# Reshaping an antibody Fv against a TIGR02391 family protein

The target was a TIGR02391 family protein from Actinomycetes. Its site was a mostly helical surface, with hydrophobic side chains set among charged ones.

Target sequence: MIELPPRTAPVRRLSFEGLHPAVAEASADLFADGHFSRAVNEAFKLIEVRVRDLLGSETSGTKLMDEAFGGKAPRLNIPGHEGRSGQDEQTGFHAIFRGAMLGICNPGAHELVVEQDAQEALEYVALASLLHRRLDSSTAES

Starting Fv: VH: QVQLQESGPGLVKPSETLSLTCTVSGGSINVGYVFWTWIRQSPGKGLEWIGHITYNGRTHYNPSLKSRLTISIDTSKTQFSLKLSSVTAADTAIYYCVRRLLIGSKQIWGQGTMVTVSS VL: DIQMTQSPSSLSASVGDRVTITCQASQDIRDDLNWYQQKPGKAPKLLIYDASYLRTGVPSRFSGSGSGTDFTFTISSLQPEDIATYFCQHTGLRYHAFGGGTKVEIK

Predicted complex (target, then binder):
Amino acid sequence: MIELPPRTAPVRRLSFEGLHPAVAEASADLFADGHFSRAVNEAFKLIEVRVRDLLGSETSGTKLMDEAFGGKAPRLNIPGHEGRSGQDEQTGFHAIFRGAMLGICNPGAHELVVEQDAQEALEYVALASLLHRRLDSSTAES
Amino acid sequence: QVQLQESGPGLVKPSETLSLTCTVSGGSINVGYVFWTWIRQSPGKGLEWIGHITYNGRTHYNPSLKSRLTISIDTSKTQFSLKLSSVTAADTAIYYCVRRLLIGSKQIWGQGTMVTVSS
Amino acid sequence: DIQMTQSPSSLSASVGDRVTITCQASQDIRDDLNWYQQKPGKAPKLLIYDASYLRTGVPSRFSGSGSGTDFTFTISSLQPEDIATYFCQHTGLRYHAFGGGTKVEIK
């Protein structure tokens, strides 16, 4: 018996249940208190600090992500398909990590316009969750 | 919930090795977003970060203590530990173990254990 | 080595006064600085992390500001229960350094 997927399978329903534990620990209380922009920022800042720890680096932001995932011999390798597809996955996630630092985790007065939209804030932390899982599975070069 | 408890001798003789264990209960020690941390507090020097270890064994030590200091982690016993060699009276302090997120926003502190270095 | 210079080492103020404590880092530490309150016989309690973020449940009279090398902690209206010693701490990847502390007393 083949079950049909639900028509309204949770495309518009997200929760902290099932997200990466790091995101839940960093952000769930802030989210519950209505501090959505900050909850998003904490989840992404934790990504930055995890990458910094994995590399033992003193850099930050986009420079850190370039150091981690960029170049011909990246220091952190995203597992993926062999060959060109795996190289494209590495290049793609390098760009995603870099863009997240620039556009989402940017310090100063760069607050996200999600303070009144809990659903959009959950979408941001779900992206952070994916990136935390990719870090969990990444392999480091010495 | 996660709780931390320091254990070890309260009295250590000068020149010997101070050895403390932090037992973690109510959660896993195998978490990649946590610093497992030792901090001490003495009447003369206030609060002093000793060092920390991550679940994969990476350590960072206070430079002033580094030559005498070893922090280790035992994931099978859910413990991390501190050894400080060649102690003097200056090492008399309350020693705390601390679980903190790498971003520092969440922290769980042990109760602290007093260690006196005296003949 | 990162050194944190905290001042003053002690102060006395009246209930309702604005209290200001400063920390200076020996080099740029971005916003990687915490503020703690410690009452006698207790472990330190985190009040503010990343220079300016108030921990959930901490009264709003506490605030922090600064980045780089100069940081300020403020109690906007001192209350009797705020009698404690306050510490700043740099929370870097490789270096953690506490300030010397500021003992706050009521006149």

All structures and outcomes here were computed, with no affinity measurements behind them. Numbering runs sequentially along each chain. Each step altered the incumbent, the best design so far, and its changes were carried forward only where stated.

## Step 1: heavy-chain L101I + K106Y + light-chain D50G

These changes left the predicted hold on the target about as it was. Heavy-chain I101 still packed against target E25 and added A26. Heavy-chain Y106 traded a salt bridge with target D29 for packing on E25. Light-chain G50 escaped the like charge of target E42 but forfeited a salt bridge with K45. The pose shifted, and gains and losses may have cancelled.

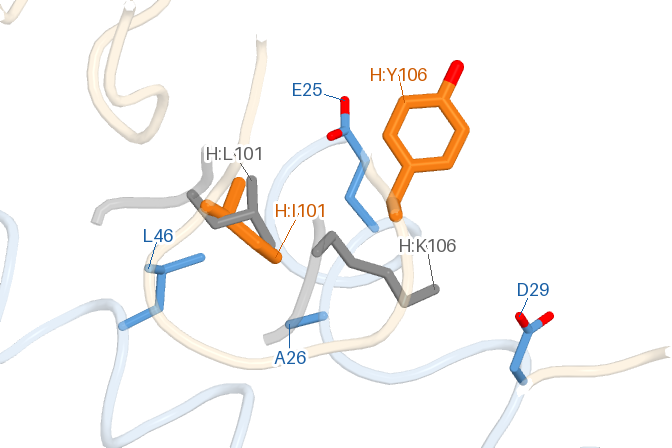
Heavy-chain L101I + K106Y are shown near target E25, A26, D29 and L46, with old side chains gray, new ones orange and target residues blue. Here and below, any dashes link polar atoms that lie close in one sampled model; the discussion ignores those that don't recur across predictions.

## Step 2: heavy-chain G32Y + R99F + light-chain L54F

With these applied, binding was expected to weaken sharply. No reliable pose emerged, so the new contacts were unknown. Heavy-chain R99 had formed a salt bridge with target E25, which phenylalanine cannot do. Heavy-chain G32 had grazed target R50, and the light-chain L54 backbone had hydrogen-bonded to target R38. Lost charge or added bulk could have been responsible.

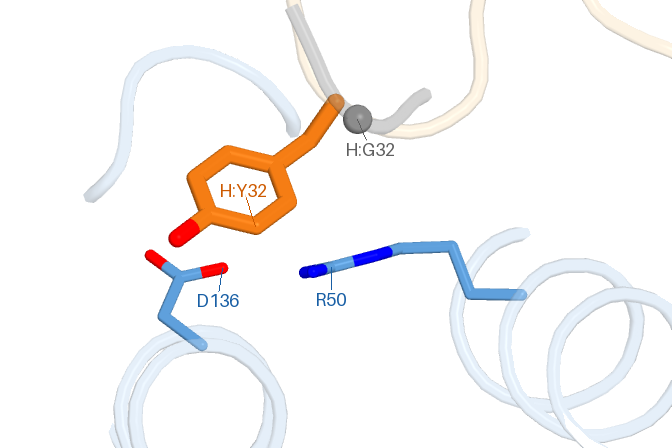
Heavy-chain G32Y is laid onto the earlier design's pose, beside target R50 and D136.

## Step 3: heavy-chain Y33M + light-chain Y53V

Predicted affinity after this pair was greatly reduced, and the Fv could not be placed with confidence. Heavy-chain Y33 had covered target H20, P21, A22, L46 and R50, while light-chain Y53 had rested against target R38. Flexible methionine and short valine probably could not replace those broad rings, though neither change was tested alone.

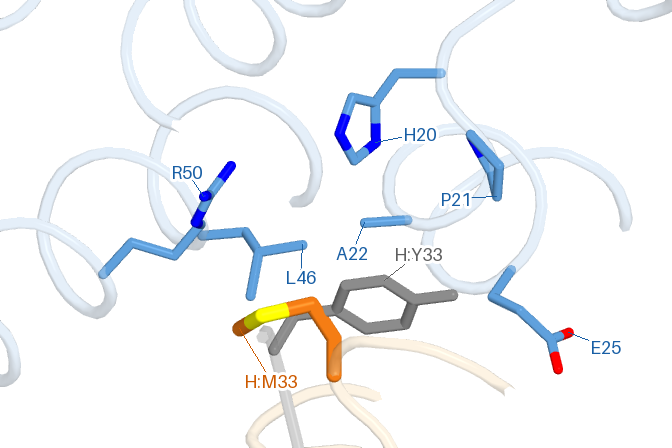
Heavy-chain Y33M is shown with target H20, P21, A22, E25, L46 and R50.

## Step 4: heavy-chain V31I + S105R + light-chain R55Q

This set tightened the modelled hold and was carried forward. Heavy-chain S105, in CDR-H3, had only brushed target E42. Arginine reached further, forming a salt bridge with target D29, hydrogen-bonding to the A26 backbone and lying against L30. Light-chain T56 also gained a hydrogen bond to target D29.

The other changed positions made no steady target contact before or after. That suggests the arginine mattered most, although it was not isolated.

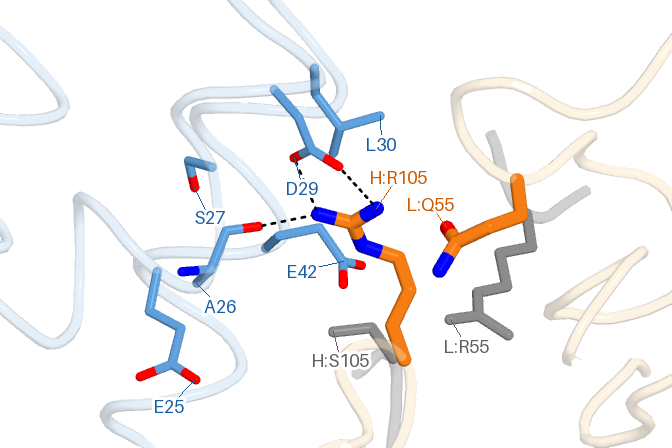
Heavy-chain S105R + light-chain R55Q are shown with target E25, A26, S27, D29, L30 and E42.

## Step 5: heavy-chain I103T

With this change, contact with the target was predicted to strengthen, and the variant became the incumbent. Isoleucine had packed against target E42, K45, L46 and V49. Threonine kept all but E42, and the heavy-chain G32 backbone gained a hydrogen bond to target R50. A smaller, more polar side chain may better suit this border between charged and hydrophobic surface.

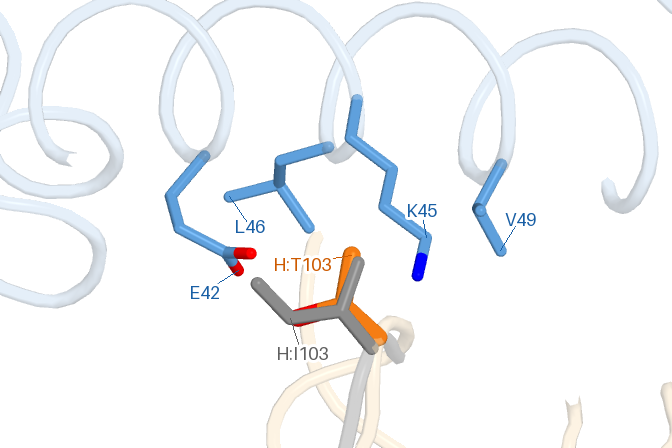
Heavy-chain I103T is shown beside target E42, K45, L46 and V49.

## Step 6: heavy-chain Y33W + R105K + light-chain R94F

Computed affinity was essentially unchanged. Heavy-chain W33 preserved the tyrosine's packing and hydrogen-bonded to target E25. Heavy-chain K105 kept the salt bridge with target D29 but lost the bond to the A26 backbone, and heavy-chain K106 lost its bond to the target E25 backbone. Light-chain F94 lay along target G56, S57 and E58, where arginine had only skimmed E58. The new contacts perhaps just offset the lost ones.

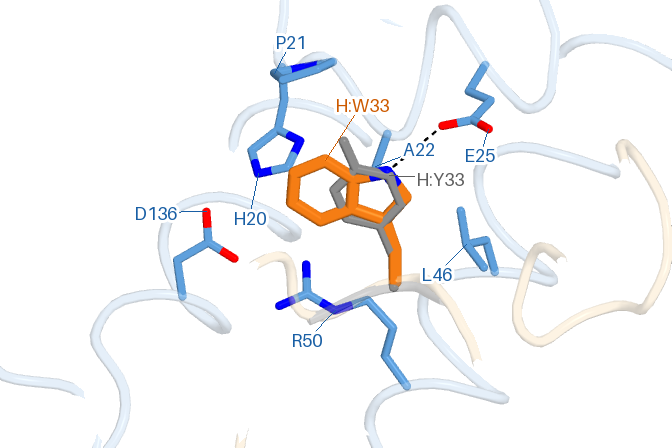
Heavy-chain Y33W is shown with target H20, P21, A22, E25, L46 and R50.

## Step 7: heavy-chain R58N + light-chain L93S

This pair left the predicted grip level with the incumbent's. Heavy-chain R58 had made glancing contact with target D53 and G56, whereas asparagine hydrogen-bonded to the D53 backbone. Light-chain L93 had packed against target R52 and D53, but serine hardly reached R52. A polar gain seemed to be paid for in packing.

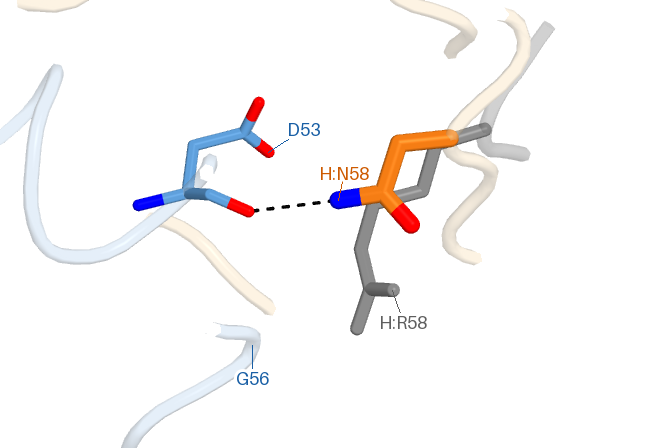
Heavy-chain R58N is shown near target D53 and G56.

## Step 8: heavy-chain R58K + light-chain D50E

With both applied, binding was expected to persist much as before. Heavy-chain K58 gained a hydrogen bond to the target D53 backbone. Light-chain E50 kept aspartate's salt bridge with target K45 and added one with R38, yet remained near the negative E42. That lingering repulsion, or the cost of stripping water from charges, may have limited the benefit.

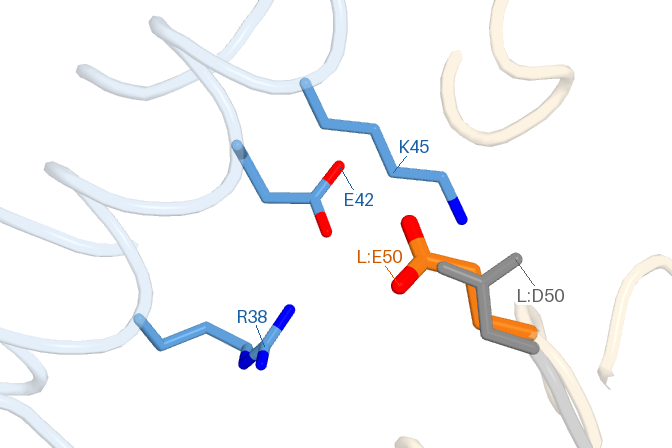
Light-chain D50E is shown among target R38, E42 and K45.

## Step 9: heavy-chain G32F + F35Y + N56A

Modelled affinity fell. Heavy-chain F32 packed against target H20, A22, R50 and H132, but glycine's backbone hydrogen bond to R50 was gone. Heavy-chain Y33 also lost target H20 and R50, suggesting that the neighbouring rings competed for one surface. Heavy-chain Y35 turned a faint contact with target D53 into a hydrogen bond, while heavy-chain A56 gave up a slight touch on target L54.

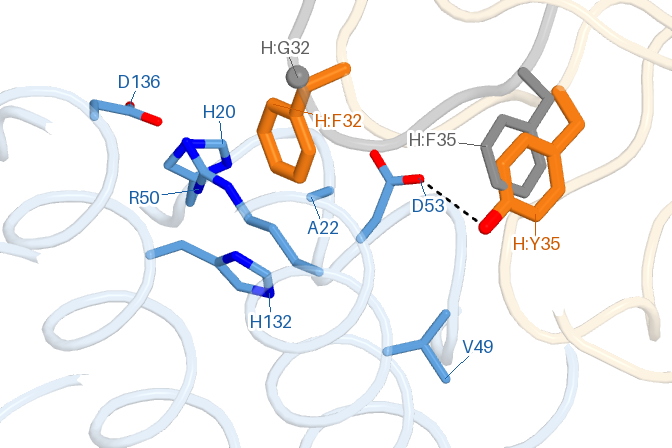
Heavy-chain G32F + F35Y are shown with target H20, A22, R50, D53 and H132.

## Step 10: heavy-chain Y33L + T103V + light-chain Y53F

These changes left the predicted hold far looser. Heavy-chain L33 retained target A22, L46 and R50 but missed H20 and P21. Heavy-chain V103 lost target V49, and the bond from heavy-chain G32 to target R50 disappeared. Light-chain F53 still lay against target R38, so the loss of the heavy-chain ring and threonine hydroxyl seemed the likelier explanation.

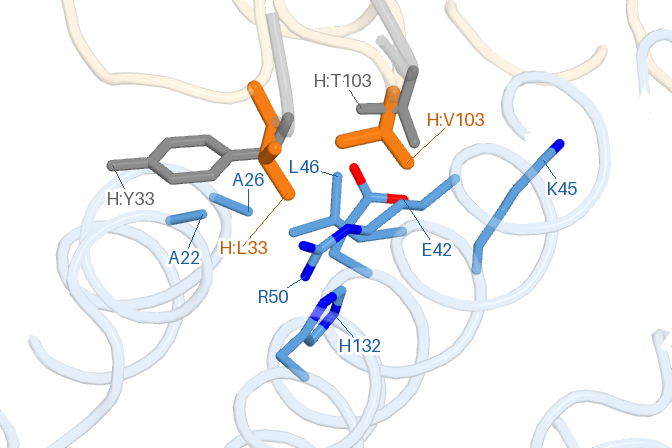
Heavy-chain Y33L + T103V are shown with target A22, E42, K45, L46 and R50.

## Step 11: heavy-chain F35L + T54N

With this pair, binding was predicted to strengthen, and both changes were kept. Heavy-chain T54 had scarcely met target D53, whereas asparagine packed against it and formed a hydrogen bond. Heavy-chain position 35 stayed marginal. Elsewhere, heavy-chain L102 gained packing on target D53 as other contacts rearranged. An amide donor suits an aspartate, making heavy-chain N54 a plausible contributor, though the smaller L35 may have helped.

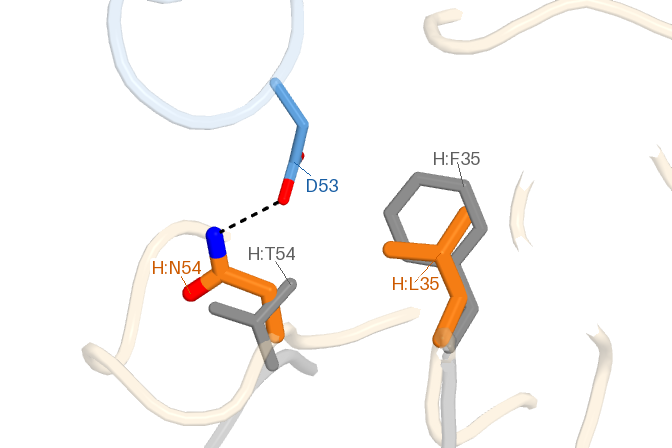
Heavy-chain F35L + T54N are shown beside target D53.

## Step 12: heavy-chain Y33F + L102W

Expected affinity was reduced. Heavy-chain F33 exchanged target P21 for R50, and heavy-chain W102 met target V49, R50 and D53, just as leucine had. However, hydrogen bonds vanished from heavy-chain G32 to target R50, and from heavy-chain N54 and R58 to target D53. The bulky indole may have pushed those partners apart.

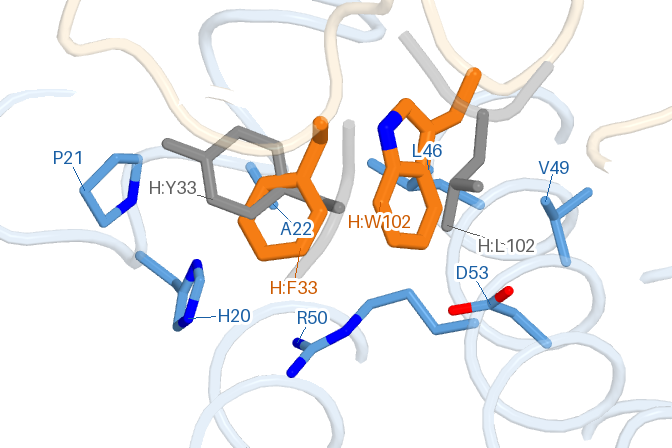
Heavy-chain Y33F + L102W are shown with target H20, P21, A22, L46, V49, R50 and D53.

## Step 13: heavy-chain Y33F + light-chain Y49F

Removing these hydroxyls left the computed hold about the same. Heavy-chain F33 kept the tyrosine's packing and added target E25. Light-chain F49 settled against target L30, R38 and E42, which tyrosine had only brushed. Since heavy-chain Y33F was tolerated here, L102W was the likelier cause of the previous decline.

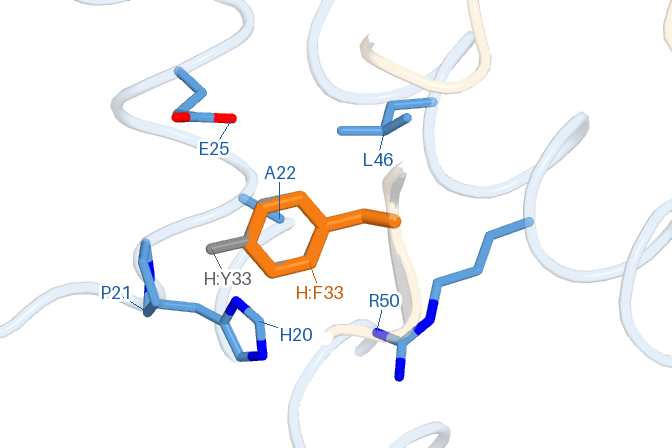
Heavy-chain Y33F is shown with target H20, P21, A22, E25, L46 and R50.

## Step 14: light-chain D50E

With this change alone, binding was expected to stay roughly level. The longer glutamate again bridged to target R38 as well as K45, and again sat close to E42. An extra salt bridge in a model need not bring a net gain.

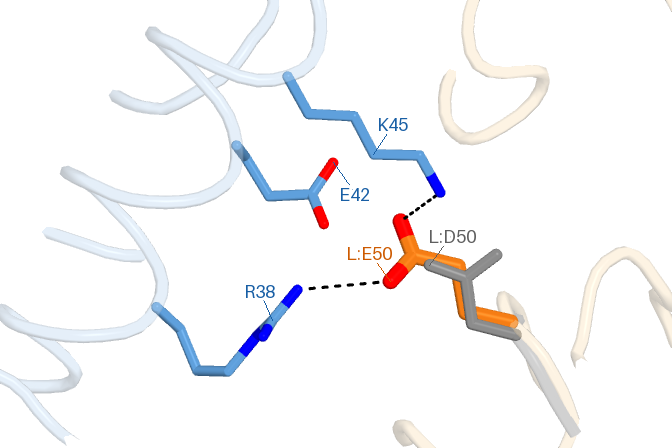
Light-chain D50E is shown beside target R38, E42 and K45.

## The final design

The best design came from step 11, carrying heavy-chain V31I + F35L + T54N + I103T + S105R and light-chain R55Q. It was predicted to bind far better than the start, with a confidently modelled interface.

Final Fv: VH: QVQLQESGPGLVKPSETLSLTCTVSGGSINIGYVLWTWIRQSPGKGLEWIGHINYNGRTHYNPSLKSRLTISIDTSKTQFSLKLSSVTAADTAIYYCVRRLLTGRKQIWGQGTMVTVSS VL: DIQMTQSPSSLSASVGDRVTITCQASQDIRDDLNWYQQKPGKAPKLLIYDASYLQTGVPSRFSGSGSGTDFTFTISSLQPEDIATYFCQHTGLRYHAFGGGTKVEIK

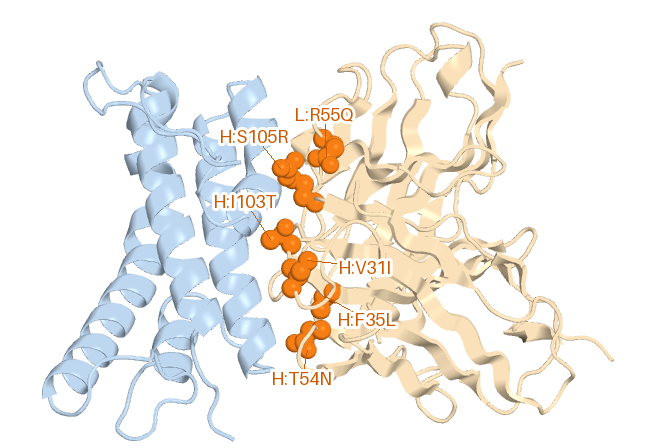
The whole final complex is shown with the target pale blue, the binder pale orange and side chains that differ from the start as orange spheres.

## What this target wants from a binder

The predictions favored positive side chains facing target E25 and D29, supplied by heavy-chain R99, R105 and K106. They also favored an aromatic ring at heavy-chain position 33, over target H20, P21, A22 and L46. Tyrosine served, and phenylalanine and tryptophan could be tolerated.

Along the target helix from K45 to D53, modest size appeared to work best: leucine at heavy-chain 102, threonine at 103, and asparagine at 54 to hydrogen-bond with target D53. Light-chain D50 and Y53 engaged target K45 and R38 respectively, while light-chain L93 and R94 covered the target from V49 to E58.

The predictions argued against non-aromatic residues at heavy-chain 33, bulky rings at heavy-chain 32 or 102, and loss of heavy-chain R99, although each of these was tried only alongside other changes.